A largely nonpolar stretch of β-sheet is a demanding surface to recognize. Its backbone is mostly occupied in pairing strand with strand, so a partner must fit itself to the side chains while accommodating any polar groups among them. Holo-[acyl-carrier-protein] synthase posed this problem to a minibinder of 69 residues and three helices.

The target had this sequence: MKILGIGVDIESVERFHGLTIKSDSQFLNKIYTKNELKYCFSHKKHAQHLAVRFAGKEAVIKAMNGVSGKIFSVKDINIINTDNGSPVVKISKIYGNARVLISLSHCHDKAIAFVVVVRD

The binder began as follows: DDDDDDDKPLSKEELDEALEFLRSLPAGVDDEELVKEALRLMLRIWKSLNFKYSPQEKAIVSVMRKVLQ

Co-folded model of the target and the binder:
Amino acid sequence: MKILGIGVDIESVERFHGLTIKSDSQFLNKIYTKNELKYCFSHKKHAQHLAVRFAGKEAVIKAMNGVSGKIFSVKDINIINTDNGSPVVKISKIYGNARVLISLSHCHDKAIAFVVVVRD
Amino acid sequence: DDDDDDDKPLSKEELDEALEFLRSLPAGVDDEELVKEALRLMLRIWKSLNFKYSPQEKAIVSVMRKVLQ
């Protein structure tokens, strides 16, 4: 098993307070998928969910820069939660048998993402 | 095999420094020793932050430990 890339990102949750679908739709649709917005805004504390997914997308981009010659945008990355709550990364264009592994958490007012890209 | 010498939780200040170091790593890091040090640091951070590993997080930890062997 070989590590192809790593990525870390940190975002302030405060940065995402006050965002709404109505007033911020252009910004939100530029960054998040429809599934991500549905999930985040289904929660009362949607800012932390928005922040951690933004951090996750940025971390994925960093980790993938060494794996592919293609530049990924944050919109190409879809972070889905499974039924048990674990985050899973879906990327529309992934090469070979690489797997993207992600951890999302927060500490105080910071959203933190770790990403590792591996190939078996 | 969780009983190595770097097992203690990071202080808040150590955690902030470690996260900033990892965030600053250039894309496509190709230095094997730098990657290994980053992975060791990620494991310490993870231990300090995430006491409840999900199945996916356990898989990541297992991969990282195999790389560091």

Every structure and effect described here came from a prediction model rather than an experiment, and real binding may differ. Each variant was made from the best design so far, called the baseline, and compared with it.

Versus the starting baseline, S54N was predicted to bind better. The serine, in the binder's loop before helix 3, had only grazed target S86, and the asparagine made no consistent contact with the target. The contacts therefore did not explain the gain. The swap was carried forward.

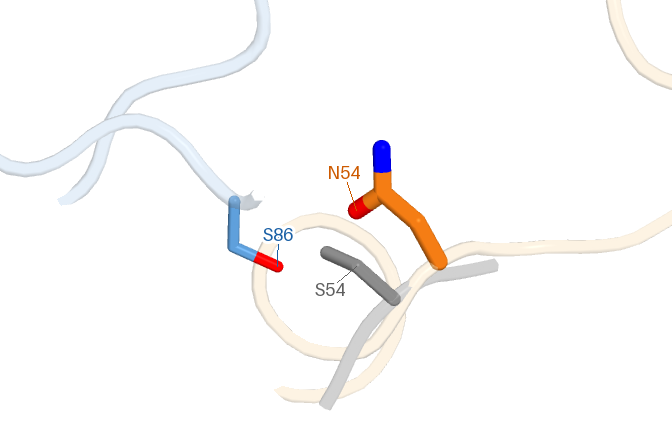
S54N is shown beside target S86, with the old side chain in gray, the new one in orange and the target residue in blue. Only one of the repeated predictions is pictured each time, with dashes for its possible hydrogen bonds; the text follows the consensus of the predictions, so the two can differ.

Under L19T, predicted affinity for the target fell sharply. The leucine on helix 1 had rested against target I10 and I112, whereas the threonine variant could not be placed on the target with confidence. A shorter side chain bearing a hydroxyl was probably a poor partner for these isoleucines, and the leucine stayed.

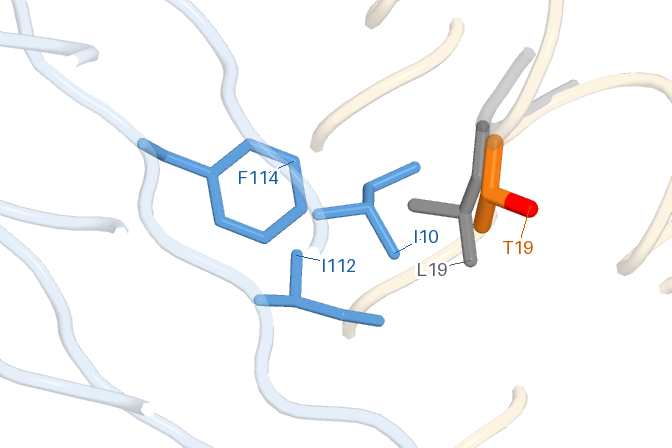
L19T is shown with target I10, I112 and F114.

At a first look, L19R+L49F seemed to hurt modelled binding badly. Binder L19 had met target I10 and I112, and binder L49, on helix 2, had met target C107. With both replaced, no reliable complex emerged. A charge on the isoleucine patch was a plausible cause, although the bulk of the phenylalanine could also have contributed. Neither swap was kept.

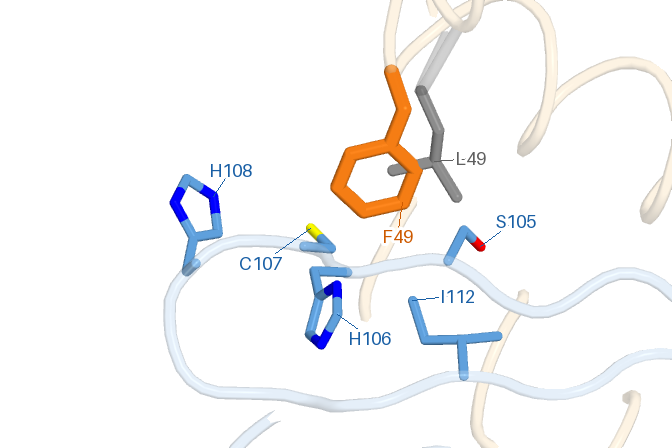
L49F is shown near target S105, H106, C107, H108 and I112, with the variant superimposed on the earlier design's pose.

As far as predicted binding went, W46F was neutral. The tryptophan on helix 2 had lain against target S103 and F114, and the phenylalanine did the same. The larger ring system and its NH group thus appeared dispensable. With nothing gained, the baseline was unchanged.

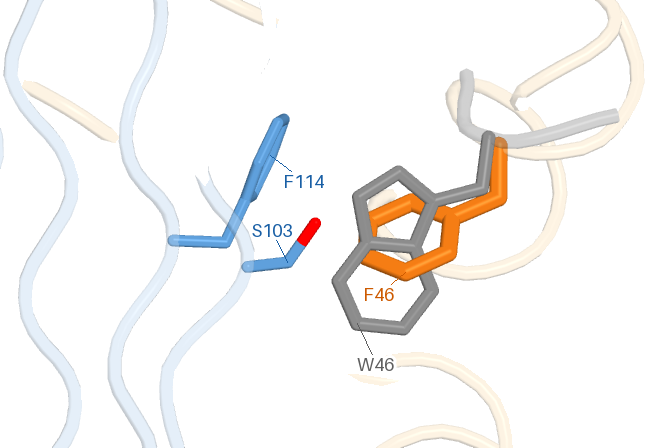
W46F is shown with target S103 and F114.

Compared with the baseline, Q56I was expected to bind worse. The glutamine, early in helix 3, had leaned on target P87, and the isoleucine left the binder's placement uncertain. A branched hydrocarbon may have been ill suited to a spot where the target offered backbone groups for hydrogen bonding. The swap was dropped.

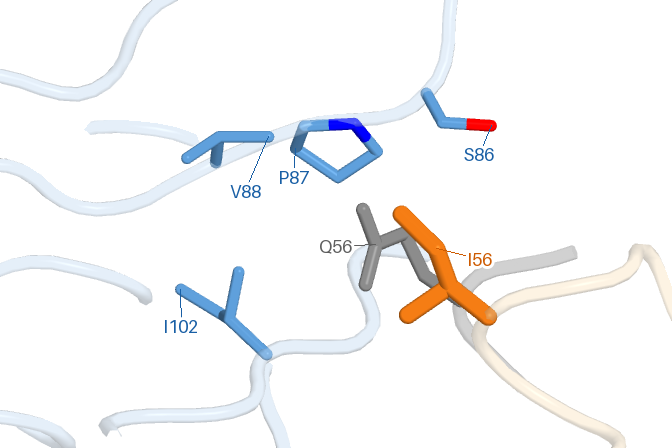
Q56I is shown among target S86, P87, V88 and I102.

With A38V+L49I, computed affinity went down. Both positions lay on helix 2, where the alanine had brushed target I6 and the leucine had sat against target C107. The variant had no dependable binding geometry. Each swap introduced a β-branched residue, which helices generally accommodate less readily, so either could have been responsible. Both were discarded.

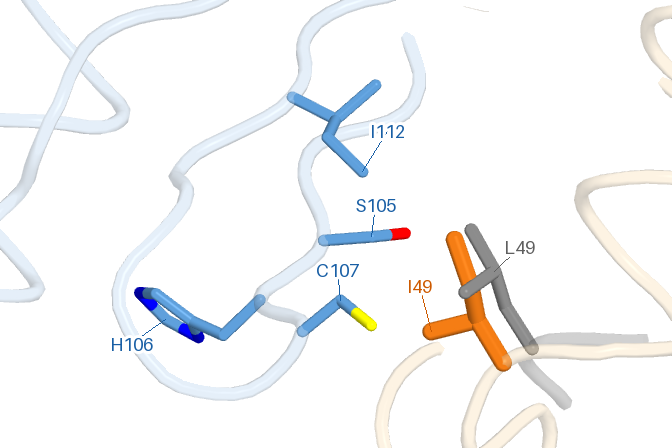
L49I is shown with target S105, H106, C107 and I112.

On a quick reading of the prediction, R23Y seemed to hurt binding. The arginine on helix 1 had lain against target I10, and the tyrosine variant found no convincing position. Arginine can offer a flexible hydrocarbon stem to a nonpolar neighbor while keeping its charge in water, an arrangement that a rigid ring perhaps could not copy. The arginine was retained.

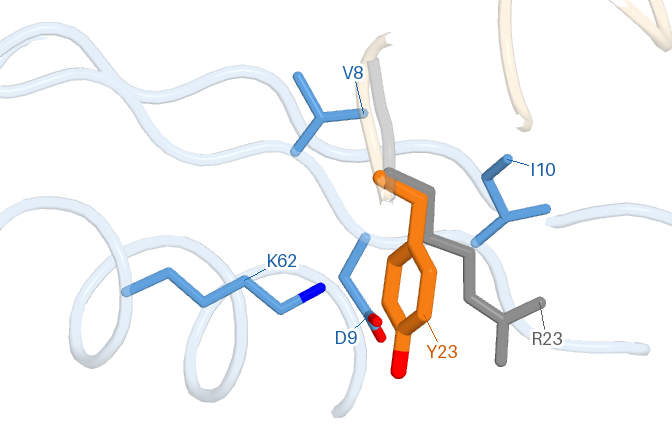
R23Y is shown near target V8, D9, I10 and K62, with the variant superimposed on the earlier design's pose.

For modelled binding to the target, R23L+I60L was detrimental. The baseline had set binder R23 against target I10, and binder I60, on helix 3, against target L101 and I102. The new complex was too uncertain for contacts to be assigned. The loss was consistent with a preference for arginine at position 23, but the swaps could not be judged separately, and neither was adopted.

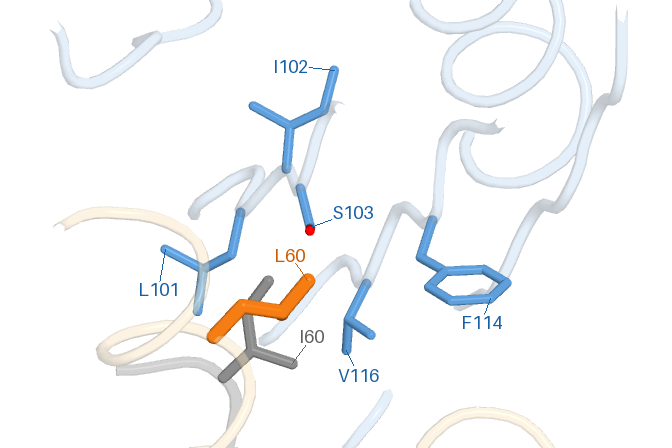
I60L is shown with target L101, I102, S103, F114 and V116.

Versus the baseline, E20V was predicted to bind far worse. The glutamate on helix 1 had scarcely reached target I10, yet its replacement left the binder without a well-defined placement. So slight a contact did not account for so large a loss. Valine may have weakened the helix, or the missing charge may have mattered. The glutamate stayed.

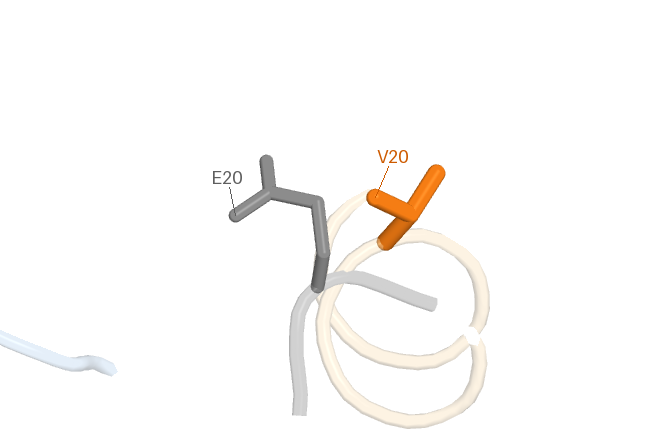
E20V is shown with no target residue close enough to be drawn.

Under K12M+P55D, predicted affinity went up. On helix 1, the lysine had only skimmed target H108, whereas the methionine settled against it. At the start of helix 3, the aspartate remained as loosely associated with target N84 and S86 as the proline had been. Elsewhere, binder A59 gained contact with target L101. The closer packing could have helped, as could a negative charge at a helix's amino end, but neither swap was tested alone. Both entered the baseline.

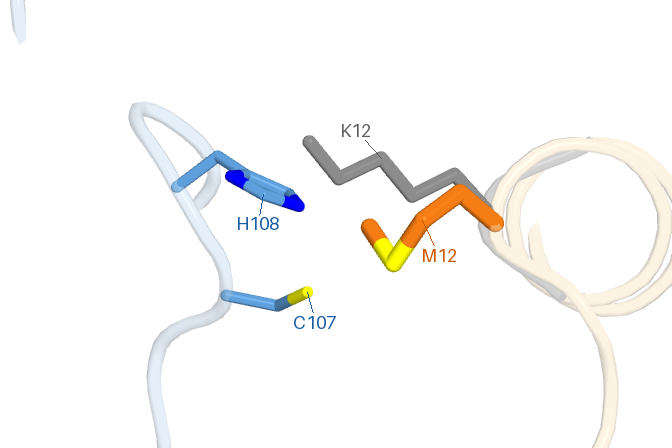
K12M is shown with target C107 and H108.

At first sight, L19V seemed to damage computed binding severely. In this baseline the leucine had touched target I10, I112 and F114, and with valine no trustworthy complex formed. Because valine is also nonpolar, hydrophobicity alone was apparently insufficient. Like threonine, it is shorter than leucine and β-branched, which suggested that reach or helical preference mattered. The swap was rejected.

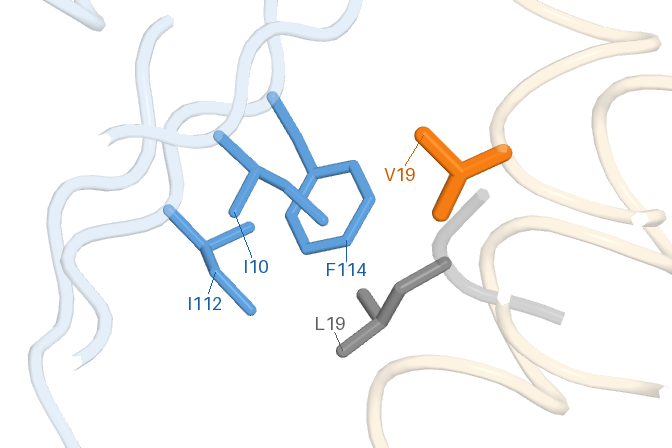
L19V is shown with target I10, I112 and F114.

As far as expected binding was concerned, I60M was beneficial. The methionine preserved the isoleucine's contacts with target L101 and I102 and extended to target S103, F114 and V116. Its long, unbranched chain probably followed the sheet more closely. Binder V29 also met target I6, and binder D55 formed a hydrogen bond to target N84, while binder A59 eased away from target L101. This variant became the baseline.

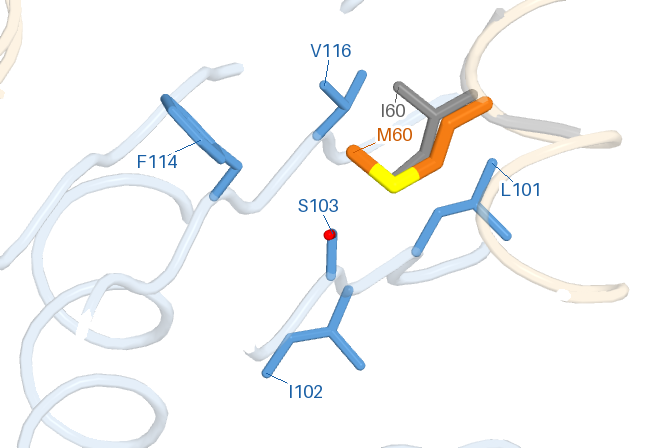
I60M is shown with target L101, I102, S103, F114 and V116.

Against that baseline, M42F was predicted to bind far worse. The methionine on helix 2 had rested on target F114. The phenylalanine kept that partner and added target V8 and V116, but binder M60 lost its contact with target S103. The rigid ring may have crowded the neighboring packing despite touching more of the target itself. The methionine was kept.

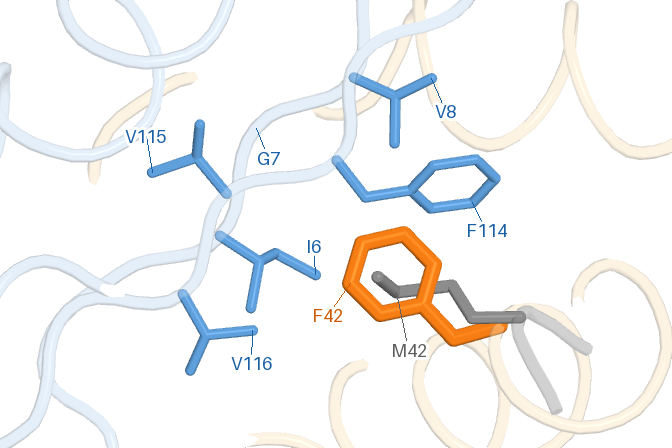
M42F is shown among target I6, G7, V8, F114, V115 and V116.

With A59E, modelled affinity for the target rose. The alanine on helix 3 had made only glancing contact with target L101. The glutamate lay against that leucine and formed a salt bridge with target R99. It appeared to suit the border of the nonpolar patch, offering methylene groups to one neighbor and a complementary charge to the other. The swap was carried forward.

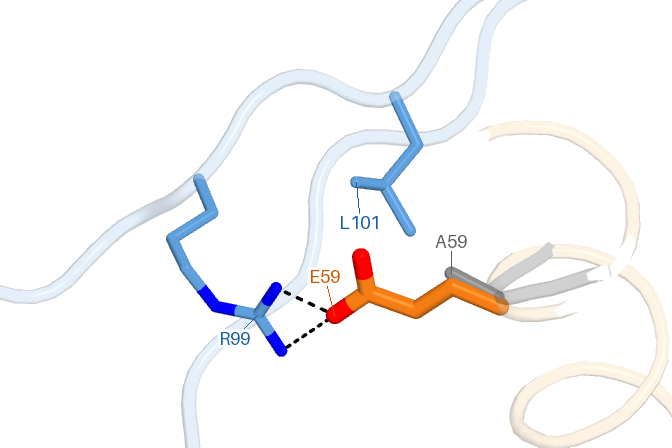
A59E is shown with target R99 and L101.

On a brief assessment, W46M+F51R seemed to help predicted binding. The methionine kept the tryptophan's contact with target F114 but not with target S103. In the loop after helix 2, the phenylalanine had touched target S105, whereas the arginine had no lasting partner. Elsewhere, binder L15 met target C107 and binder M64 met target V116. Binder Q56 came to rest on target V88, giving up target L101 and a hydrogen bond to the backbone of target P87. The gain may have come from this broader resettling and could not be credited to one swap. Both were kept.

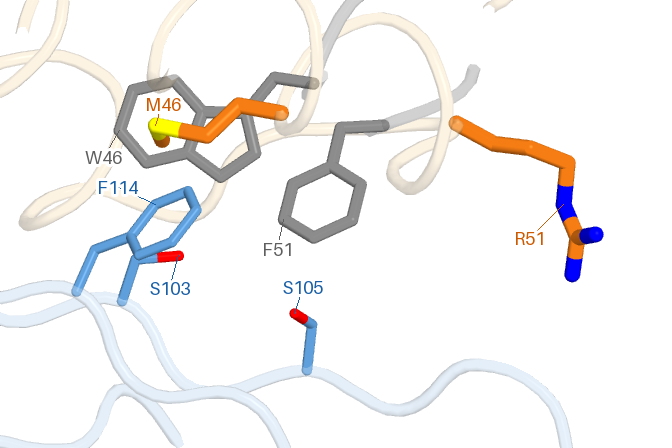
W46M+F51R is shown with target S103, S105 and F114.

In terms of computed binding, Q56S was neutral. The glutamine's packing against target V88 gave way to a hydrogen bond from the serine to the backbone of target I102, and binder M60 gained contact with target V115. Taken with the isoleucine result, this suggested that polarity mattered more here than length. The baseline retained glutamine.

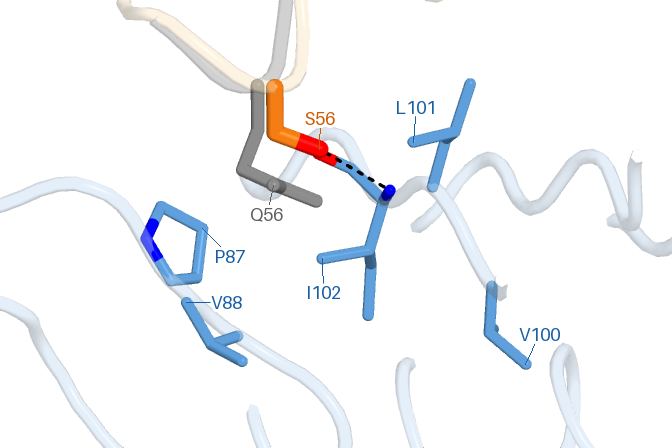
Q56S is shown among target P87, V88, V100, L101 and I102.

Versus the baseline, M12I was predicted to bind about equally well. The methionine had pressed against target H108, which the isoleucine only grazed. Close packing on this histidine therefore seemed to contribute little, and the swap was not adopted.

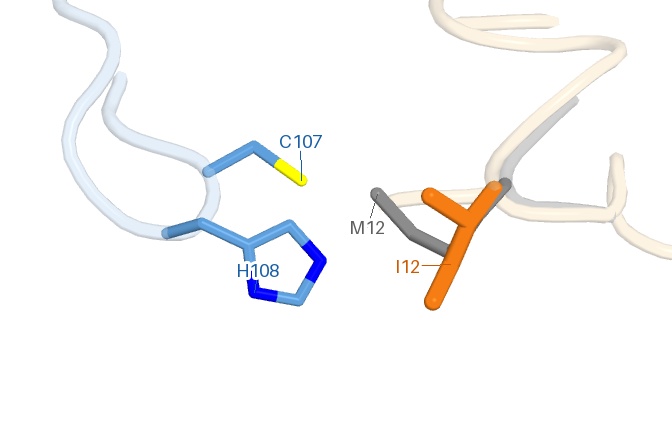
M12I is shown with target C107 and H108.

The best design overall carried K12M+W46M+F51R+S54N+P55D+A59E+I60M. Its interface was modelled with confidence, and it was predicted to bind far better than the starting design.

Its sequence was: DDDDDDDKPLSMEELDEALEFLRSLPAGVDDEELVKEALRLMLRIMKSLNRKYNDQEKEMVSVMRKVLQ

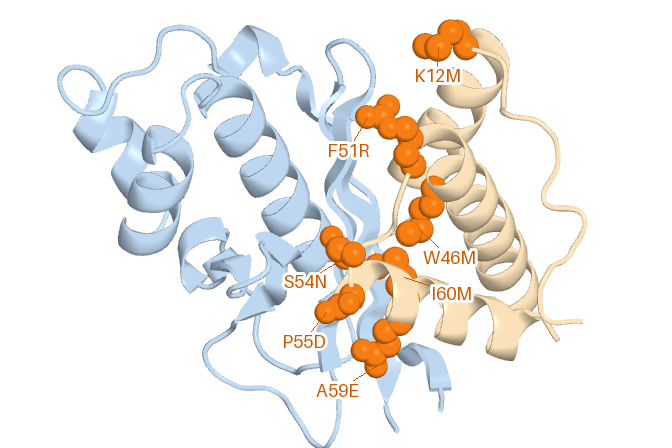
The whole final complex is shown with the target in pale blue, the binder in pale orange and the side chains that differ from the start as orange spheres.

The predictions favored a binder that covered the nonpolar sheet around target F114 with closely fitted aliphatic side chains. The clearest preferences were for leucine at binder position 19, against target I10, I112 and F114, and for flexible methionines at positions 42 and 60. Binder L22, I45 and M46 completed this center, with position 46 tolerating several large nonpolar residues. Binder L49 covered target C107, although it was never varied alone.

Around the center, the predictions favored glutamate at binder position 59, opposite target R99, along with a polar residue at 56 and retention of binder E20 and R23. Asparagine was preferred to serine at 54 for no evident reason. The final model also paired binder D16 with target K110, binder D55 with target N84 and binder E57 with target S103. The changes to avoid, by these predictions, were short β-branched residues at binder positions 19 and 20, isoleucine at 56, and aromatic rings at 23 and 42.